Designing a minibinder for bile acid 7-alpha dehydratase

The target is bile acid 7-alpha dehydratase.

Target sequence: MLSLQEISDRIEIEDLMVRYSHAVDTQQWDLLDDVFTADAHIDYSAMGGASGGLPEIKKFLATVMPNFPAFQHLISNSSITVDGDTATGRTMCHNPMLLGGAEGQQNLMLCGLWYLDTFSRVDGAWRIARRVEEKSYMFLAATPGSQ

Starting binder sequence: MEKERKEIEEIFKDYSYEELAFFLIMNEDDELRDVYAEMLYNKIKKDKKKIKQMYELLKKYGLEKFLEKEINQ

Every structure and binding outcome here is computed rather than measured.

Design 1. How does F22Y/M26Q/M54F compare with the starting binder, the first incumbent?

Result: It is expected to be a weaker binder. In the binder's second helix, F22 lies against target F68, M97, L99, M109 and M138, while M26 meets target F60, V64 and F68. Binder M54 has no steady target contact. The variant cannot be placed reliably, so its contacts are unknown, but a hydroxyl and an amide may be poor additions to such oily surroundings.

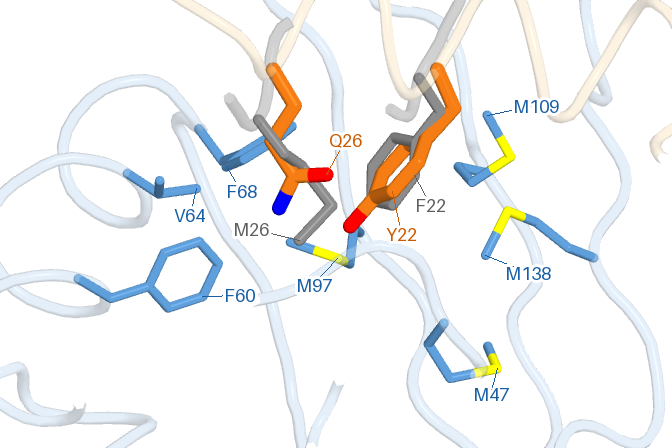
F22Y and M26Q near target F60, V64, F68 and M97, with old side chains gray, new ones orange and target residues blue. Each close-up shows one of several predicted models, with close polar atoms joined by dashes; the text goes by what most predictions agree on, which may be fewer bonds.

Design 2. What does E18M/M26W/Y61F do to the starting binder?

Result: The combination is predicted to be harmful. Binder E18 originally touches target L140, and Y61, in the fourth helix, touches target L99 and hydrogen-bonds to the G100 backbone. No dependable model of the new complex emerges. Tryptophan might be too bulky for the space that flexible M26 occupies, although no single mutation can be blamed.

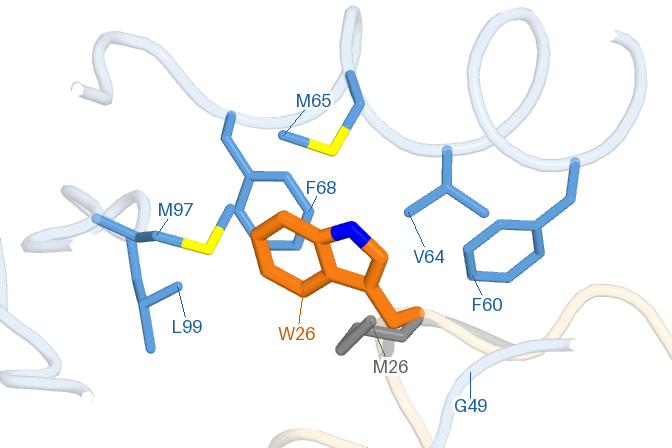
M26W, overlaid on the incumbent's pose, near target F60, V64 and F68.

Design 3. How does the starting binder respond to F12L/E18L/E56S?

Result: Weaker binding is expected. Binder F12, in the first helix, only grazes target S45 and A46, E18 rests on target L140, and E56 has no lasting contact. Leucine would seem a reasonable neighbour for L140, and with the new arrangement uncertain, the contacts do not explain the loss.

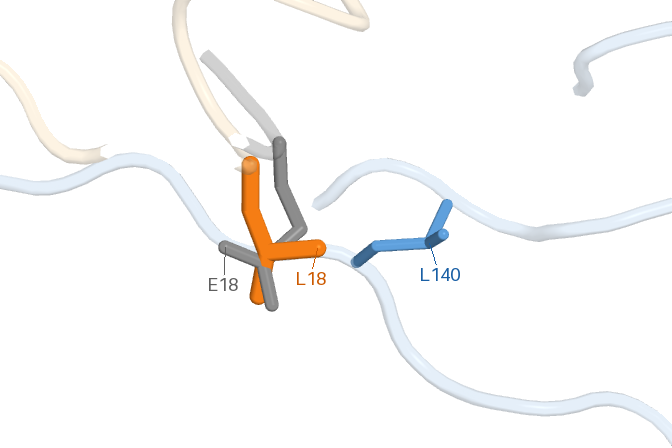
E18L beside target L140.

Design 4. What happens with E28L/E56D/K60S?

Result: These mutations are predicted to be helpful, and all three pass into a new incumbent. In a binder loop, E28 touches target T63, whereas L28 also reaches V64, plausibly because leucine suits that nonpolar side chain. In the fourth helix, D56 gains a contact with target A102. S60 keeps the lysine's contact with target G101, adds G100 and hydrogen-bonds to the G101 backbone. Short side chains may let this helix settle against the glycine-rich stretch, though the credit cannot be divided. Meanwhile, binder Y61 trades target L99 for N67.

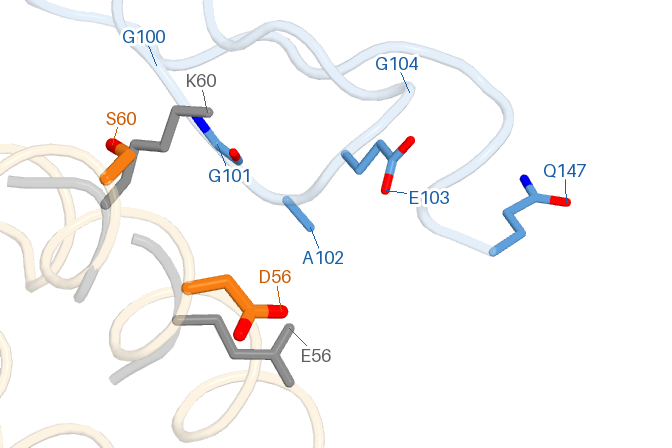
K60S and E56D beside target G100, G101 and A102.

Design 5. How does E19F/F23N/M26Q fare against this incumbent?

Result: It is expected to bind more weakly. In the incumbent, E19 forms a salt bridge with target K135 and touches M138, F23 covers target M47, G48 and M138, and M26 meets target F68. The variant's placement is unresolved. Removing the charge while making two hydrophobic residues polar probably mismatches this surface.

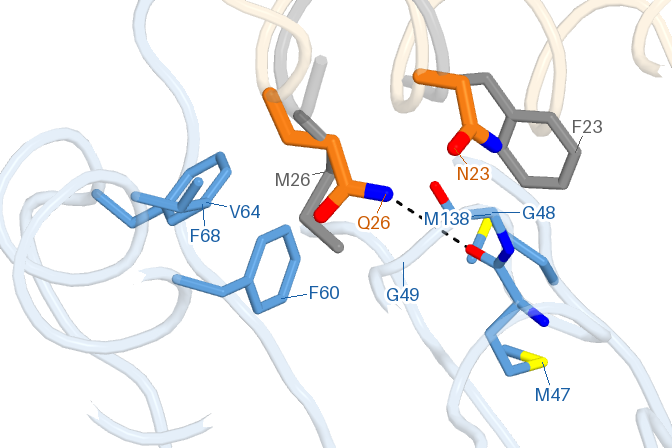
M26Q and F23N near target M47, G48, F68 and M138.

Design 6. What is the effect of E18K/L57I/S60E?

Result: The set is predicted to be very harmful. It reverses the binder's charge beside target L140, moves the side-chain branch next to target L99, and replaces the serine bonded to the target's G101 backbone. A long, charged glutamate may fit poorly where serine sits, but there is no trustworthy structure to confirm this.

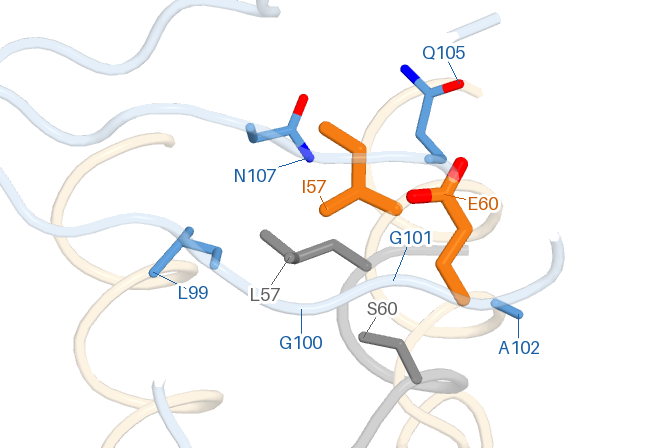
S60E and L57I near target L99, G100 and G101.

Design 7. How does E18D/I51V/Y61F compare with the incumbent?

Result: It is expected to be a much stronger binder and becomes the incumbent. Binder D18 retains the contact with target L140, adds F139 and forms a hydrogen bond to the L140 backbone, suggesting that the shorter acid fits this strand better. Binder F61 gives up the tyrosine's hydrogen bond to target G100, but keeps N67 and F68 and regains L99, a natural partner for a nonpolar ring. Position 51 has no steady target contact before or after.

Elsewhere, binder M26 gains target G48, Y15 leaves target K135, and S60 loses its hydrogen bond to target G101. Y61F also appears in the unsuccessful design 2, so it does not guarantee a gain, and nothing isolates its share here.

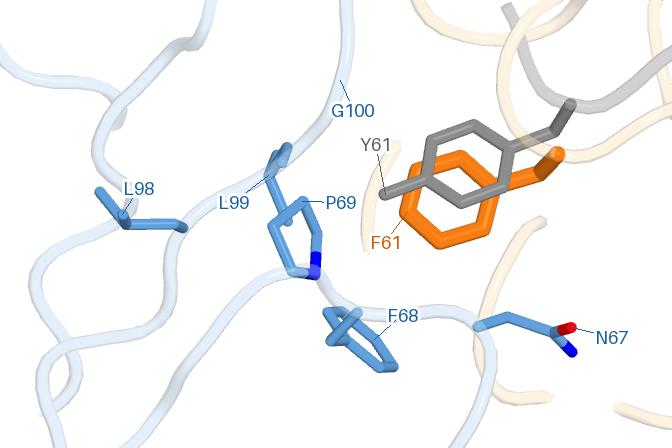
Y61F among target N67, F68, L99 and G100.

Design 8. What follows from D18H/K49L/Q53H?

Result: Much weaker binding is predicted. Binder K49 only brushes target Q147, as Q53 does target N107 and L140, whereas D18 is hydrogen-bonded to the target backbone. Exchanging that small acid for a ring is therefore a plausible cause, though the variant's own contacts cannot be established.

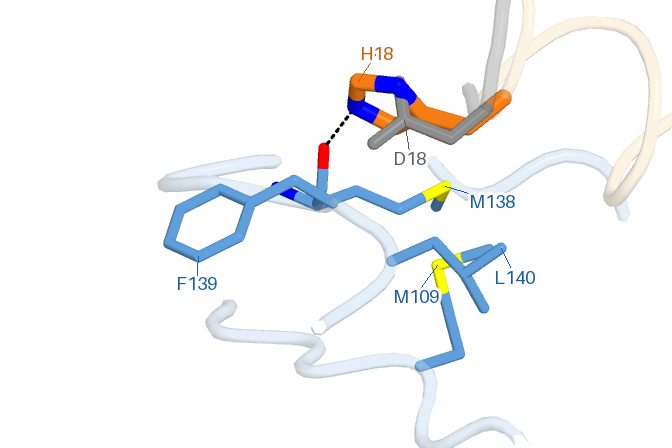
D18H near target M138, F139 and L140.

Design 9. How does the incumbent respond to F22T/F23Q?

Result: This pair is predicted to be very harmful. Binder F22 nestles among target F68, M97, M109, C111 and M138, and F23 lies over target M47, G48 and M138. The modelling settles on no clear complex for the variant. Smaller, polar side chains probably cannot replace the broad contact that phenyl rings make with a methionine-rich surface.

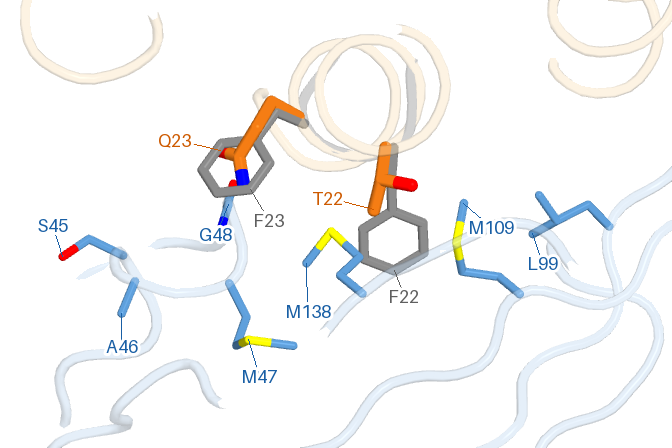
F22T and F23Q, overlaid on the incumbent's pose, near target M47, M109 and M138.

Design 10. What does E19W/F22W/F61W do?

Result: The variant is expected to be a far weaker binder. Tryptophan cannot reproduce the salt bridge from binder E19 to target K135. It may also crowd the sites of binder F22 and F61, both of which adjoin target F68. The new geometry is uncertain, but aromatic character alone appears insufficient.

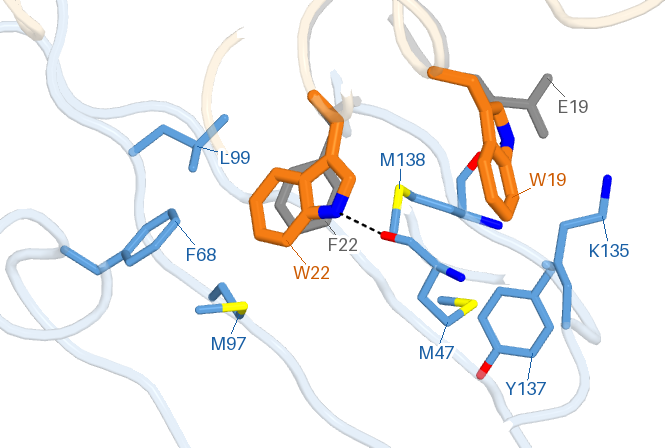
F22W and E19W near target F68, M97, K135 and M138.

Design 11. How does D56A/L57F fare?

Result: A large loss of binding is predicted. In the incumbent's fourth helix, D56 touches target A102 and L57 touches target L99. Alanine might lose the first contact, and phenylalanine might overfill the second site. Without a reliable placement, either remains possible.

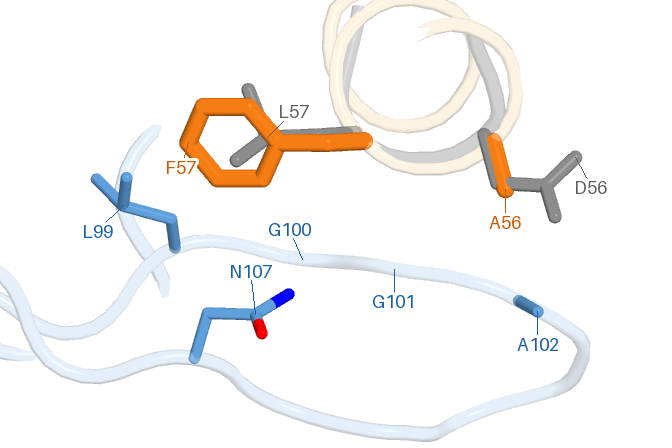
L57F and D56A, overlaid on the incumbent's pose, near target L99 and A102.

Design 12. What is the effect of F23M/M26L/D56Q?

Result: Together they are predicted to be very harmful. Binder M23 keeps target M47 and G48 but loses the ring's contact with M138. Binder L26 keeps target G48 and F68 but no longer reaches F60 or V64. Q56 still touches target A102, and binder Y15 gains a hydrogen bond to the target's A46 backbone and contacts with K135 and M138. Those gains apparently fail to offset the thinner packing, which suggests that shape and reach matter even among hydrophobic residues.

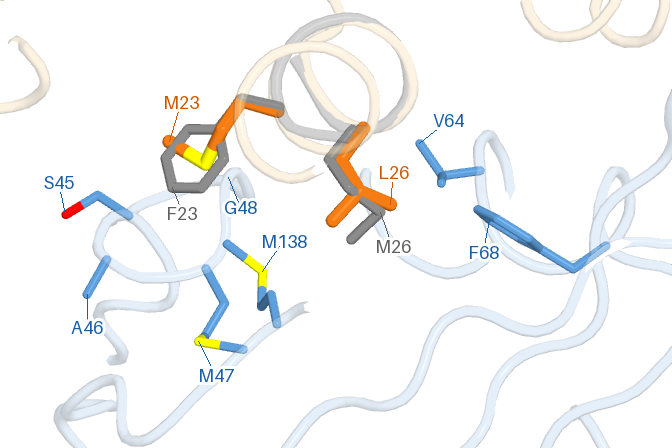
M26L and F23M near target M47, V64, F68 and M138.

Design 13. What happens with E19Y/F23W/F61P?

Result: It is expected to bind far more weakly, and its position on the target is unclear. The binder loses the acid paired with target K135 and gains a larger ring where F23 meets target M47 and G48. Proline removes the ring lying against target N67, F68 and L99, and may distort the binder's fourth helix. Any of these changes could contribute.

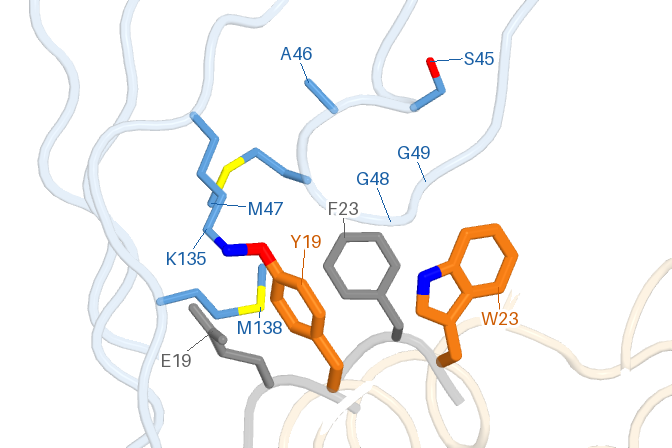
F23W and E19Y near target M47, G48, K135 and M138.

Design 14. How does L32V/Q53F compare with the incumbent?

Result: The pair is predicted to be helpful, and both mutations join the incumbent. Where binder Q53 only skims target N107 and L140, F53 packs against them, while binder F22 loses target C111. Position 32, in the third helix, has no steady target contact as leucine or valine. The ring's nonpolar surface beside L140 is the likelier source of the gain, although an indirect effect of V32 cannot be excluded.

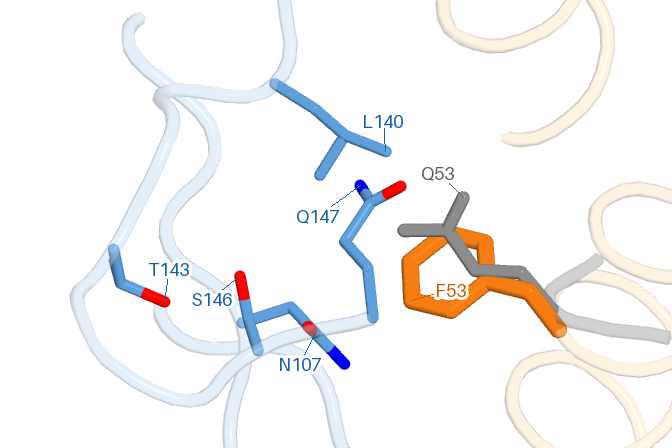
Q53F beside target N107 and L140.

Design 15. What does E19K/F61R do to this incumbent?

Result: A much weaker binder is expected. Lysine puts a positive charge where binder E19 pairs with target K135, and arginine puts another where F61 meets target N67, F68 and L99. Repulsion and the cost of burying a charge are reasonable explanations, though no credible complex is available to test them.

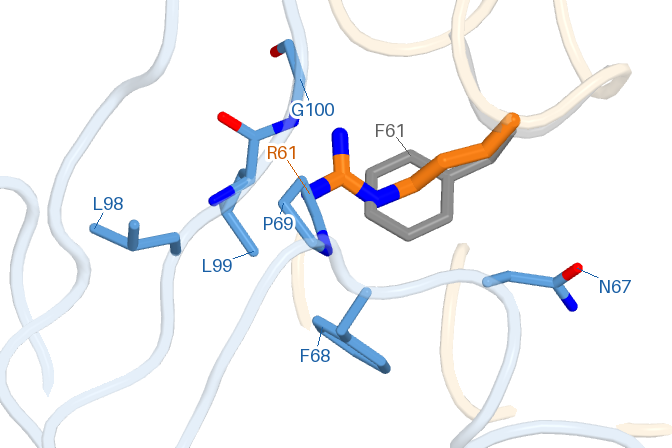
F61R, overlaid on the incumbent's pose, near target N67, F68 and L99.

Design 16. How does D18M/F23A/F53L fare?

Result: These mutations are predicted to be very harmful. Methionine lacks the carboxylate of binder D18, the residue bonded to the target's L140 backbone. Alanine removes the ring over target M47, G48 and M138, and leucine offers less surface to target N107 and L140. The new contacts are undetermined, but several anchors probably weaken at once.

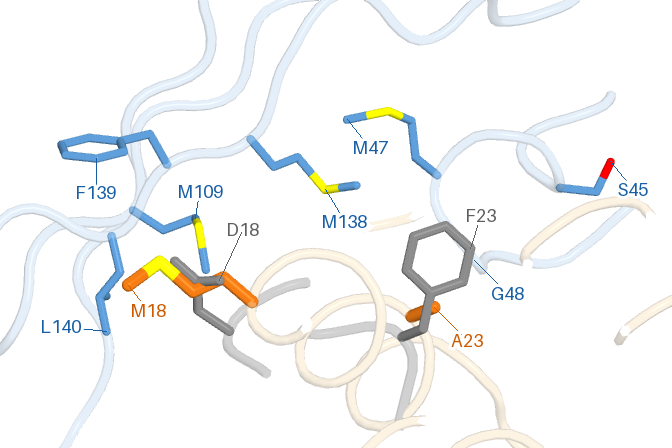
D18M and F23A near target M47, M138 and L140.

Design 17. What follows from F53L/L57T/S60L?

Result: The variant is expected to be a far weaker binder. Binder L53 holds target L140 but loses N107, and T57 only grazes target L99 and N107 where leucine packs against L99. L60 touches target G100, as serine does. Binder D56 also loses target A102, while F22 regains target C111. The pattern suggests that the fourth helix sits less snugly.

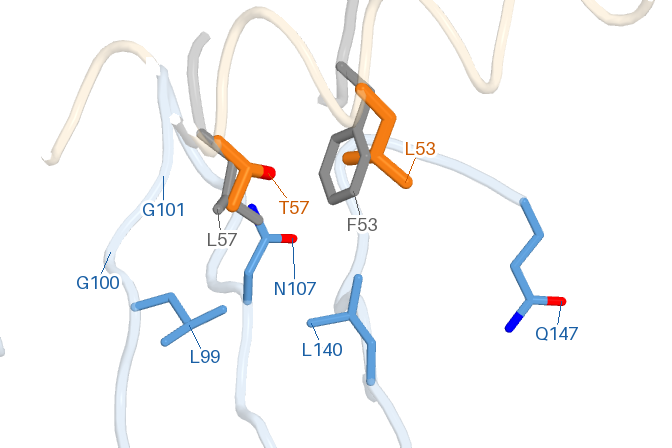
L57T and F53L near target L99, N107 and L140.

The best overall is design 14, which carries E18D/E28L/L32V/I51V/Q53F/E56D/K60S/Y61F. It is expected to be a much stronger binder than the starting sequence, and its interface is modelled with confidence.

Final binder sequence: MEKERKEIEEIFKDYSYDELAFFLIMNLDDEVRDVYAEMLYNKIKKDKKKVKFMYDLLKSFGLEKFLEKEINQ

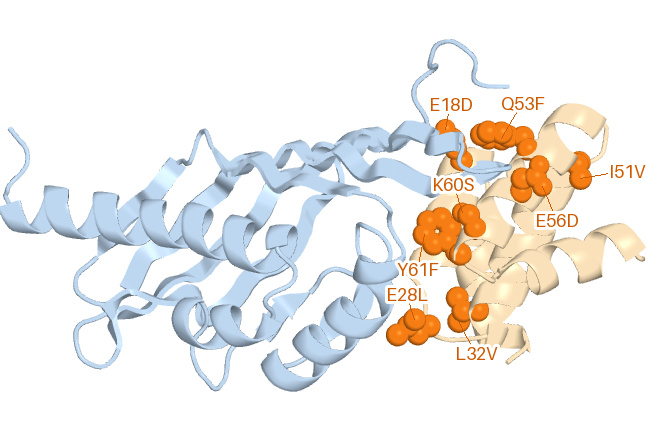
The whole final complex, with the target pale blue, the binder pale orange and side chains that differ from the start as orange spheres.

The predictions favor a hydrophobic core on the binder's second helix: phenylalanine at 22 against target F68, M97, M109 and M138, phenylalanine at 23 against target M47, G48 and M138, and a long, flexible methionine at 26 reaching target F60, V64 and F68. Binder I25, never varied, also touches target F68, and leucine at 28 extends the patch over target F60, T63 and V64. Beside this core they favor two acids, a short aspartate at 18 for the target's L140 backbone and glutamate at 19 for target K135.

On the fourth helix, they favor phenylalanine at 53 against target N107 and L140, leucine at 57 against target L99, and phenylalanine at 61 against target N67, F68 and L99. Small polar residues, D56 and S60, suit target A102 and G100.

The predictions argue against polar or smaller residues in the core, tryptophan at its close-fitting sites, positive charge at binder positions 18, 19 or 61, and proline in the contacting helix. Because every design changes several residues, these preferences are best supported as combinations.